Edits to a minibinder against a DUF4145 domain-containing protein

The target is a DUF4145 domain-containing protein from Flavobacteriales.

Target sequence: MEIITHNEYAENIDKYPDICPHCHKHQIPKYISGLEYYYFGTKKIEAFFQCTNSDCNKGFIAYYYKGVLREISIGTFLEKEFSEIIKTISPQFSIIYNQANSAEQNKLDQITGVGYRKALEFLIKDYAIKNNPSEEQSIKKTPLMQVINKHISDTNIKNVAKRAVWLGNDETHYIRVWEDKDLSFLKQLIDLTIHWIEAEELTKTMMEEMPDNKNVR

Starting binder: PTRLERLQALLAQTKRVTRSARQSRDRSIALRAAYGDMEREYSELIAGFDQVIGHLERIIARLEAEIAQ

The predicted pose of the binder on its target:
Amino acid sequence: MEIITHNEYAENIDKYPDICPHCHKHQIPKYISGLEYYYFGTKKIEAFFQCTNSDCNKGFIAYYYKGVLREISIGTFLEKEFSEIIKTISPQFSIIYNQANSAEQNKLDQITGVGYRKALEFLIKDYAIKNNPSEEQSIKKTPLMQVINKHISDTNIKNVAKRAVWLGNDETHYIRVWEDKDLSFLKQLIDLTIHWIEAEELTKTMMEEMPDNKNVR
Amino acid sequence: PTRLERLQALLAQTKRVTRSARQSRDRSIALRAAYGDMEREYSELIAGFDQVIGHLERIIARLEAEIAQ
């Protein structure tokens, strides 16, 4: 198919990109303009498109090598939302988790698992610090498994977090023991850790509001 | 905020967390063949959340009736 570039050249391309990097929906984008150039003797085209979904309308770039669509520009990543409980306990967890999540969406396989492992460390240590404020500096410096053993009292949180750490540490090793039990399982163990923490915190808050357990006023 | 307002906020927060836990359980069921059975742990969590919701609903209803008098 043919496009007319900014320099008024007619260039042949194989196809338009059919998925918007911002809204992630299928559509036929509107061609706006293009630039052609040579890099080490190979013709490259950068074509600017606009998404045609009425709720999106954002622009993005498609990259062509010898007239073949090779990639599109980075758009908007989908983020996982966390409860106010988790965001209050560990604001850094939610940030790091979504950085790992964006790496996953970009197929950066070598660092994605390490990113989730880092997020897990912040979650557990921040929760341990919340429950042991006087130990903050010690907890920050202590290896994560030791923090779980020493500073996480709830058996459900402890057991799930240990499993998540074992799998997450495997993601950082040169030789991986559980290569096929991979990222989805680590993410499920992190989810389960989150939900046990939420259960403990919601229970604490409910008990504080119960009439028969409260101090007067 | 008043005690009633705090309990209503806690109830809303608990309902949101419970919905998230149900979604996580549904995903774990889809992965069961590969990763073992996490469904039991999620079901235990959800049952606990349902108990908290029930307690909060009863307390809130009692306080609302008292205010209406």

All structures and binding effects here come from a prediction model, not from laboratory measurement.

1. If Q23E+Y35N+Q51R+A61Q is made, the starting binder is predicted to bind better. Only Y35, in the loop between the binder's helices, has steady contacts beforehand, packing on target K181 and F185 and hydrogen bonding to D182. N35 gives these up, and binder S28 replaces Y42 in hydrogen bonding to target Q188. The contacts don't explain the gain, and no single edit can be credited. This becomes the working design.

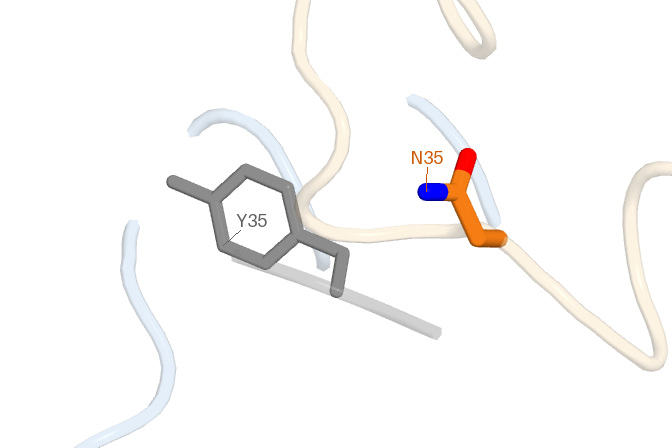
Y35N with the old binder laid onto the new pose, old side chain gray and new orange; target residues, blue in the close-ups, are too distant to appear. The close-ups each come from a single predicted structure, whose polar contacts are dashed; the text goes by what most predictions agree on, which may be fewer bonds.

2. Computationally, the binder carrying R6S+V17I+L31T+A34V compares very unfavorably with the working design. No reliable pose emerges. In helix 1, R6 forms a salt bridge with target E209, while V17 rests on target E198 and L202, L31 on Q188, and A34 on F185. Losing the charge pair or crowding the helix with branched side chains could each be responsible.

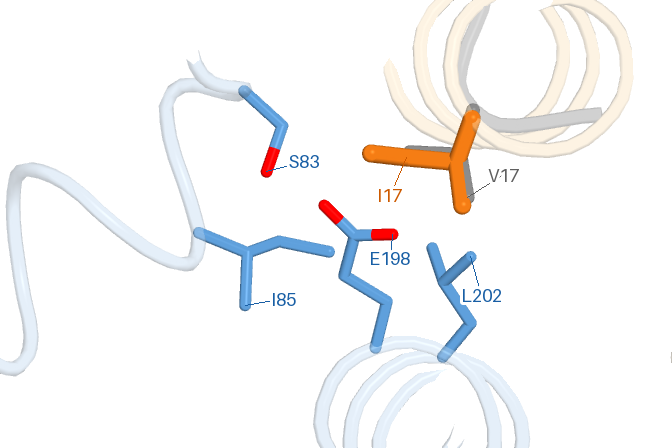
V17I laid onto the earlier pose, near target S83, I85, E198 and L202.

3. If the binder undergoes R3Q, its complex is expected to form far less readily. R3, at the start of helix 1, hydrogen bonds to the backbone of target E209. Glutamine can also donate hydrogen bonds, yet the model cannot place this variant confidently, so the side chain's shape or charge may matter too.

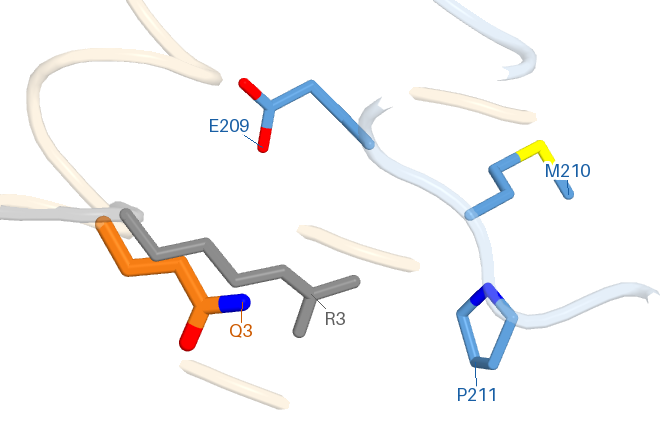
R3Q laid onto the earlier pose, beside target E209, M210 and P211.

4. Think of S20T+R27L+M38L+E41L as a large predicted downgrade. The docking becomes uncertain. Leucine cannot keep the salt bridges from binder R27 to target D191 or from binder E41 to target R163. It also reshapes loop residue M38, which nestles against target F185, Q188, L189 and L192, whereas S20 only grazes target H195. The lost charge pairs are plausible culprits, though neither is isolated here.

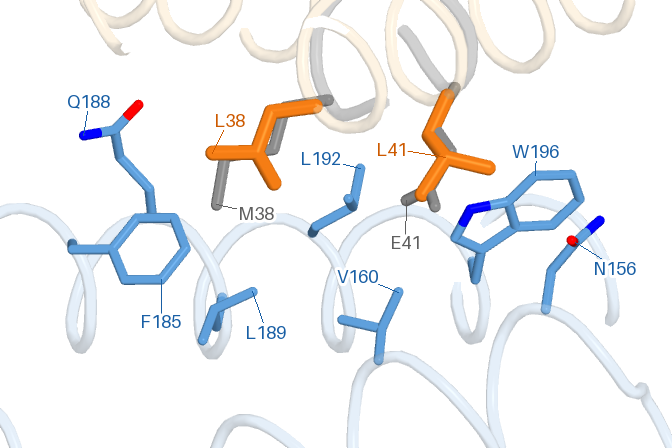
M38L and E41L among target N156, V160, F185, Q188, L189, L192 and W196.

5. If L7Y is made, the modelled binding gets worse. Tyrosine keeps this helix 1 position against target E209 and adds a hydrogen bond to its backbone, while binder E41 gains one to target W196. However, binder R3 loses its own bond to the E209 backbone, suggesting that the ring displaces a more useful interaction. L7 stays.

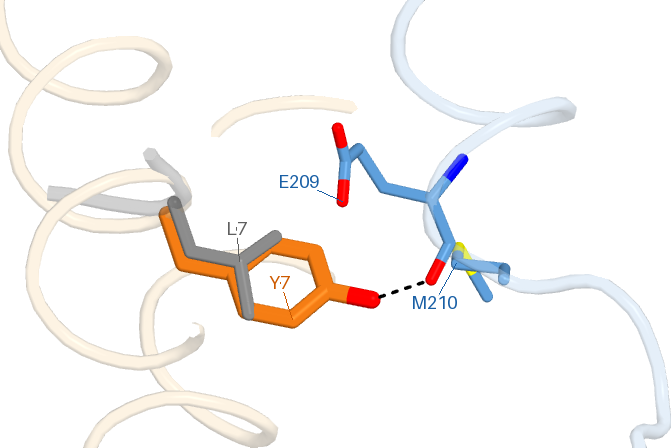
L7Y beside target E209 and M210.

6. Computationally, S20I compares unfavorably with the working design. Serine in mid-helix 1 just brushes target H195, and isoleucine only skims H195 and S83. Meanwhile, binder H55 loses contact with target M206. The added hydrophobic bulk apparently finds no pocket to fill.

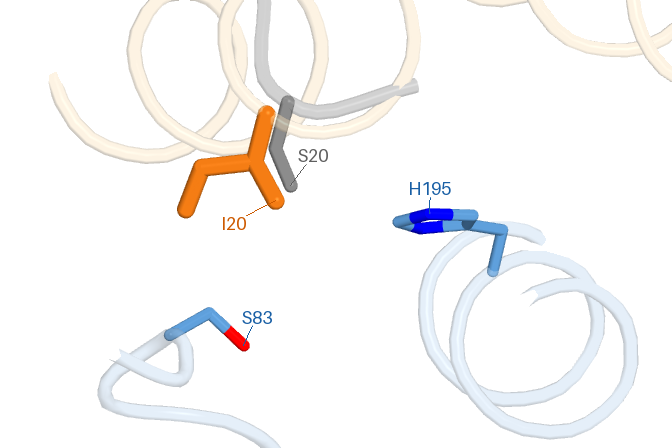
S20I near target S83 and H195.

7. If the binder undergoes F49Q, the predicted complex forms less readily. F49 in helix 2 lies across target E198, A199 and L202, but glutamine reaches only A199. A broad nonpolar ring probably covers this largely hydrophobic patch better than a slim, polar amide.

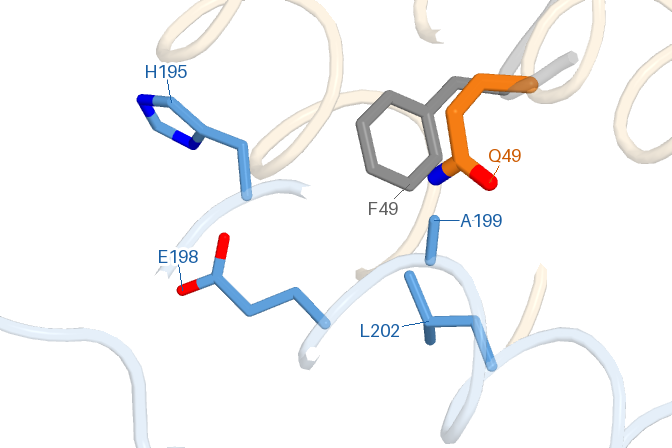
F49Q facing target H195, E198, A199 and L202.

8. Think of L10S+Q13E+N35Y+D50E as a major downgrade in predicted binding. No trustworthy pose remains. In helix 1, L10 sits against target T205 and M206, and Q13 against I85 and L202; binder N35 and D50 have no lasting contacts. Shrinking the leucine and putting a charge beside nonpolar target residues both look costly, but their effects can't be separated.

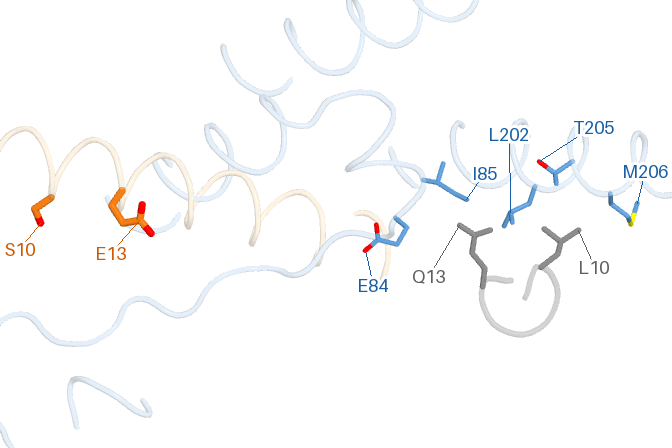
Q13E and L10S laid onto the earlier pose, with target E84, I85, L202, T205 and M206.

9. If T2S+R3Q+E23Q+N35Y is made, binding is predicted to be much worse. The pose is again unresolved. Of these binder positions, only R3 has a steady contact, with the backbone of target E209. R3Q does similar damage alone, so this says little about T2S or about restoring the original residues at 23 and 35.

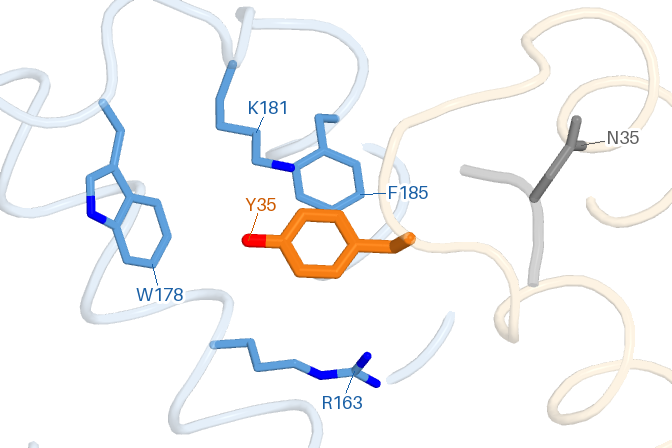
N35Y laid onto the earlier pose, near target R163, W178, K181 and F185.

10. Computationally, the binder with E41K falls behind the working design. E41, early in helix 2, pairs with target R163 and touches L192. Lysine keeps L192 and adds V160, but the salt bridge is gone. Binder Y42 gains a hydrogen bond to the backbone of target Q188, and binder H55 reaches target M210, without making up the difference. Target R163 seems to favor an acidic partner.

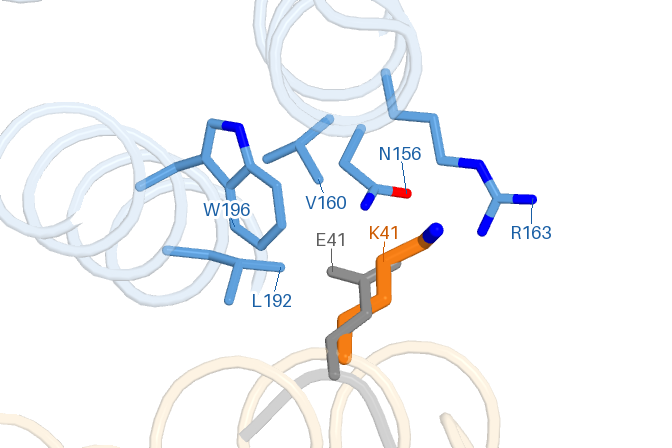
E41K among target N156, V160, R163, L192 and W196.

11. If the binder undergoes R3A+R6Y+A33V+D37R, its complex should form far less readily in the model. There is no dependable pose to inspect. Binder A33 and D37 have no steady contacts to lose, but the other edits remove both arginines holding target E209, which is the likeliest cause.

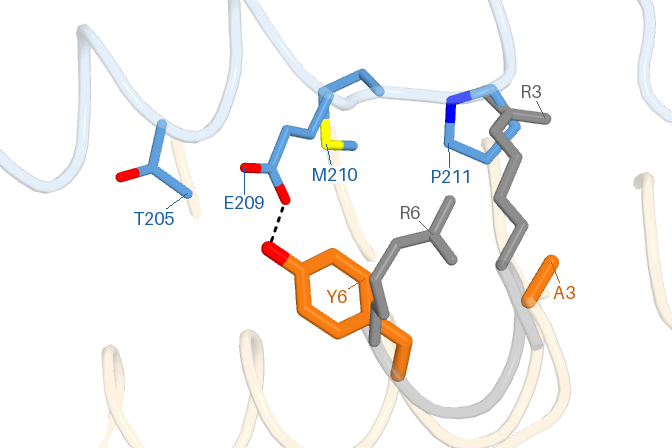
R6Y and R3A near target T205, E209, M210 and P211.

12. Think of A21V as a predicted upgrade. Both residues pack from helix 1 onto target H195, and valine plausibly covers more of its ring. Binder E41 also gains a hydrogen bond to target W196, and binder H55 leaves target M206. Each of those shifts also occurs in a poorer design, making local packing the more likely explanation. V21 joins the working design.

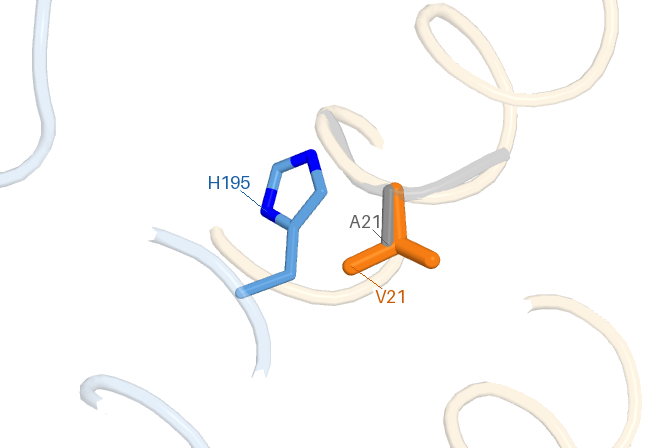
A21V against target H195.

13. If L10F+S24M+R27E+F49L is made, the binder is expected to bind much worse. The model settles on no convincing pose. Methionine cannot reproduce the side-chain hydrogen bond from S24 to target H195. R27E turns a salt bridge with target D191 into likely repulsion, although it removes a like charge near target K80. The other edits resize the side chains against target T205 and M206 (position 10) and E198, A199 and L202 (position 49). Any could contribute.

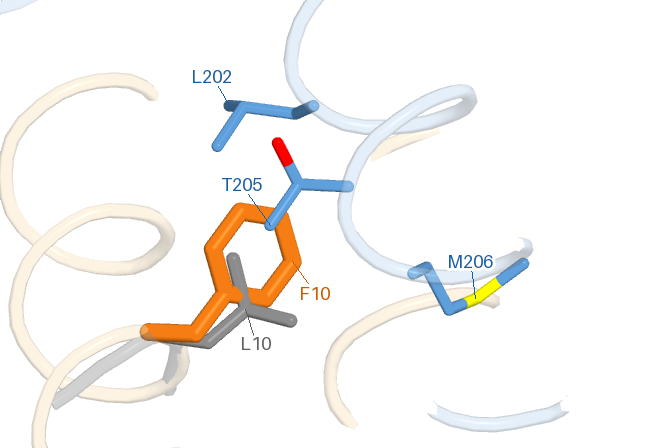
L10F laid onto the earlier pose, beside target L202, T205 and M206.

14. Computationally, the binder carrying R3H compares very favorably with the working design. Arginine bonds to the backbone of target E209, whereas histidine packs on E209 and hydrogen bonds to its side chain. The whole pose shifts: binder L31 settles on target S184 and Q188, and the backbone of binder S24 bonds to Q188. Binder Q13 leaves target I85, and binder M38 leaves Q188 and L189. Since glutamine fares badly here, hydrogen bonding alone seems insufficient; the compact ring may allow a better overall seating. H3 is carried forward.

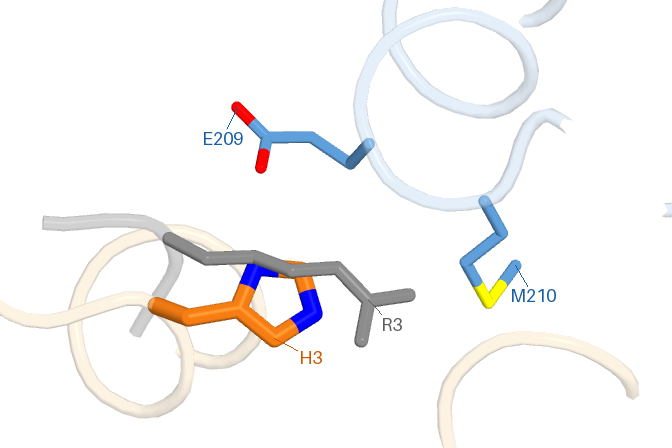
R3H beside target E209 and M210.

15. If the binder undergoes E66D, the modelled complex forms far less readily. E66, near the end of helix 2, packs on target M210. Aspartate keeps the charge but is one methylene shorter, and no clear pose survives. Lost reach or aspartate's weaker helix preference may matter, though this contact hardly explains so large a drop.

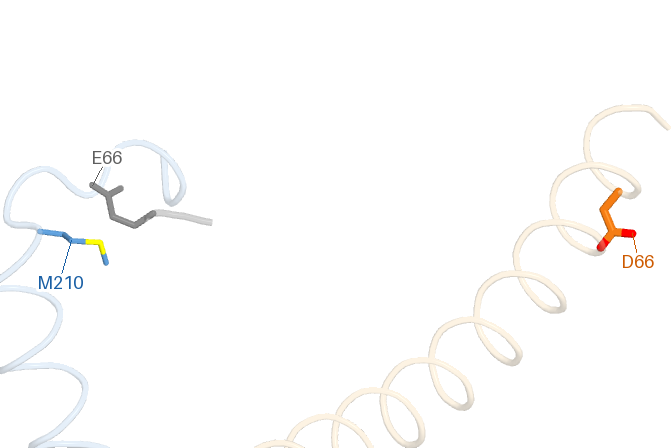
E66D laid onto the earlier pose, next to target M210.

16. Think of R62H as roughly neutral for predicted binding. R62 in helix 2 packs on target M206 and hydrogen bonds to N213. Histidine keeps the packing and loses the bond, while binder L45 picks up target V160. The N213 bond appears dispensable, but with no clear gain the working design keeps R62.

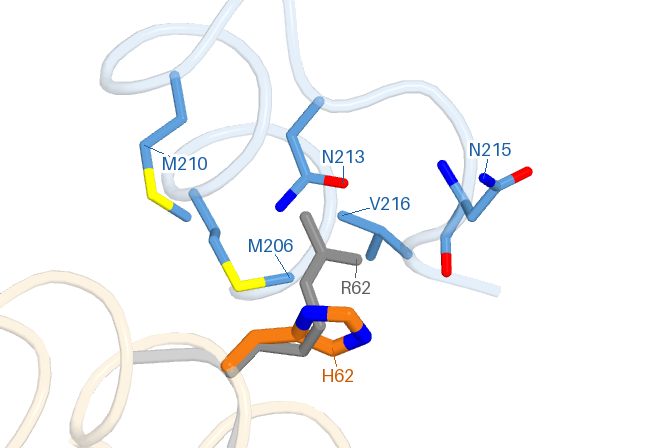
R62H near target M206, M210, N213, N215 and V216.

The best overall is design 14, carrying R3H+A21V+Q23E+Y35N+Q51R+A61Q. It has a confidently modelled interface and is predicted to bind far better than the start.

Final binder: PTHLERLQALLAQTKRVTRSVRESRDRSIALRAANGDMEREYSELIAGFDRVIGHLERIIQRLEAEIAQ

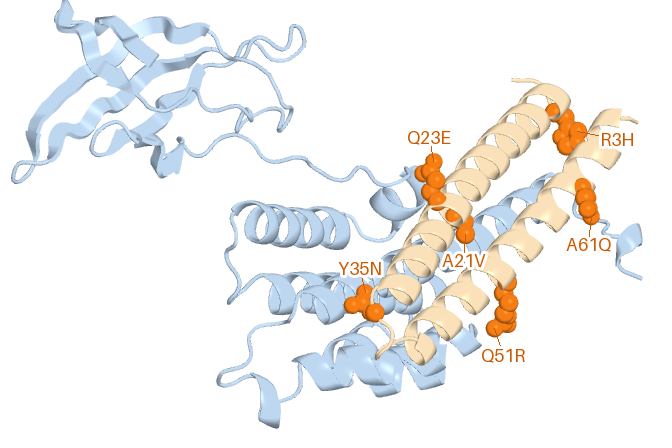
The final complex, target pale blue and binder pale orange, with side chains that differ from the start as orange spheres.

The predictions favor two helices laid along the target's helical face from K181 to E209. On binder helix 1, they favor histidine at 3, with R6 and L7 beside it, around target E209. Nonpolar L10, V17 and V21 cover target M206, L202 and H195, while small polar S24 and S28 hydrogen bond to H195 and Q188. Charges are complementary: binder R27 meets target D191, binder D37 meets K181, and binder E41 meets R163.

On helix 2, the final pose puts hydrophobic L45 on target F185, L189 and L192, and F49 on L192 and H195. Binder I59 and L63 cover target M206, polar E44 and R51 bond to target N156, and glutamate at 66 reaches target M210. Many of these contacts are never tested individually, and position 62 accepts arginine or histidine.

The predictions argue against glutamine at binder position 3 or 49, tyrosine at 7, isoleucine at 20, lysine at 41 and aspartate at 66. They also discourage combinations that strip away the salt bridges to target E209, D191 or R163.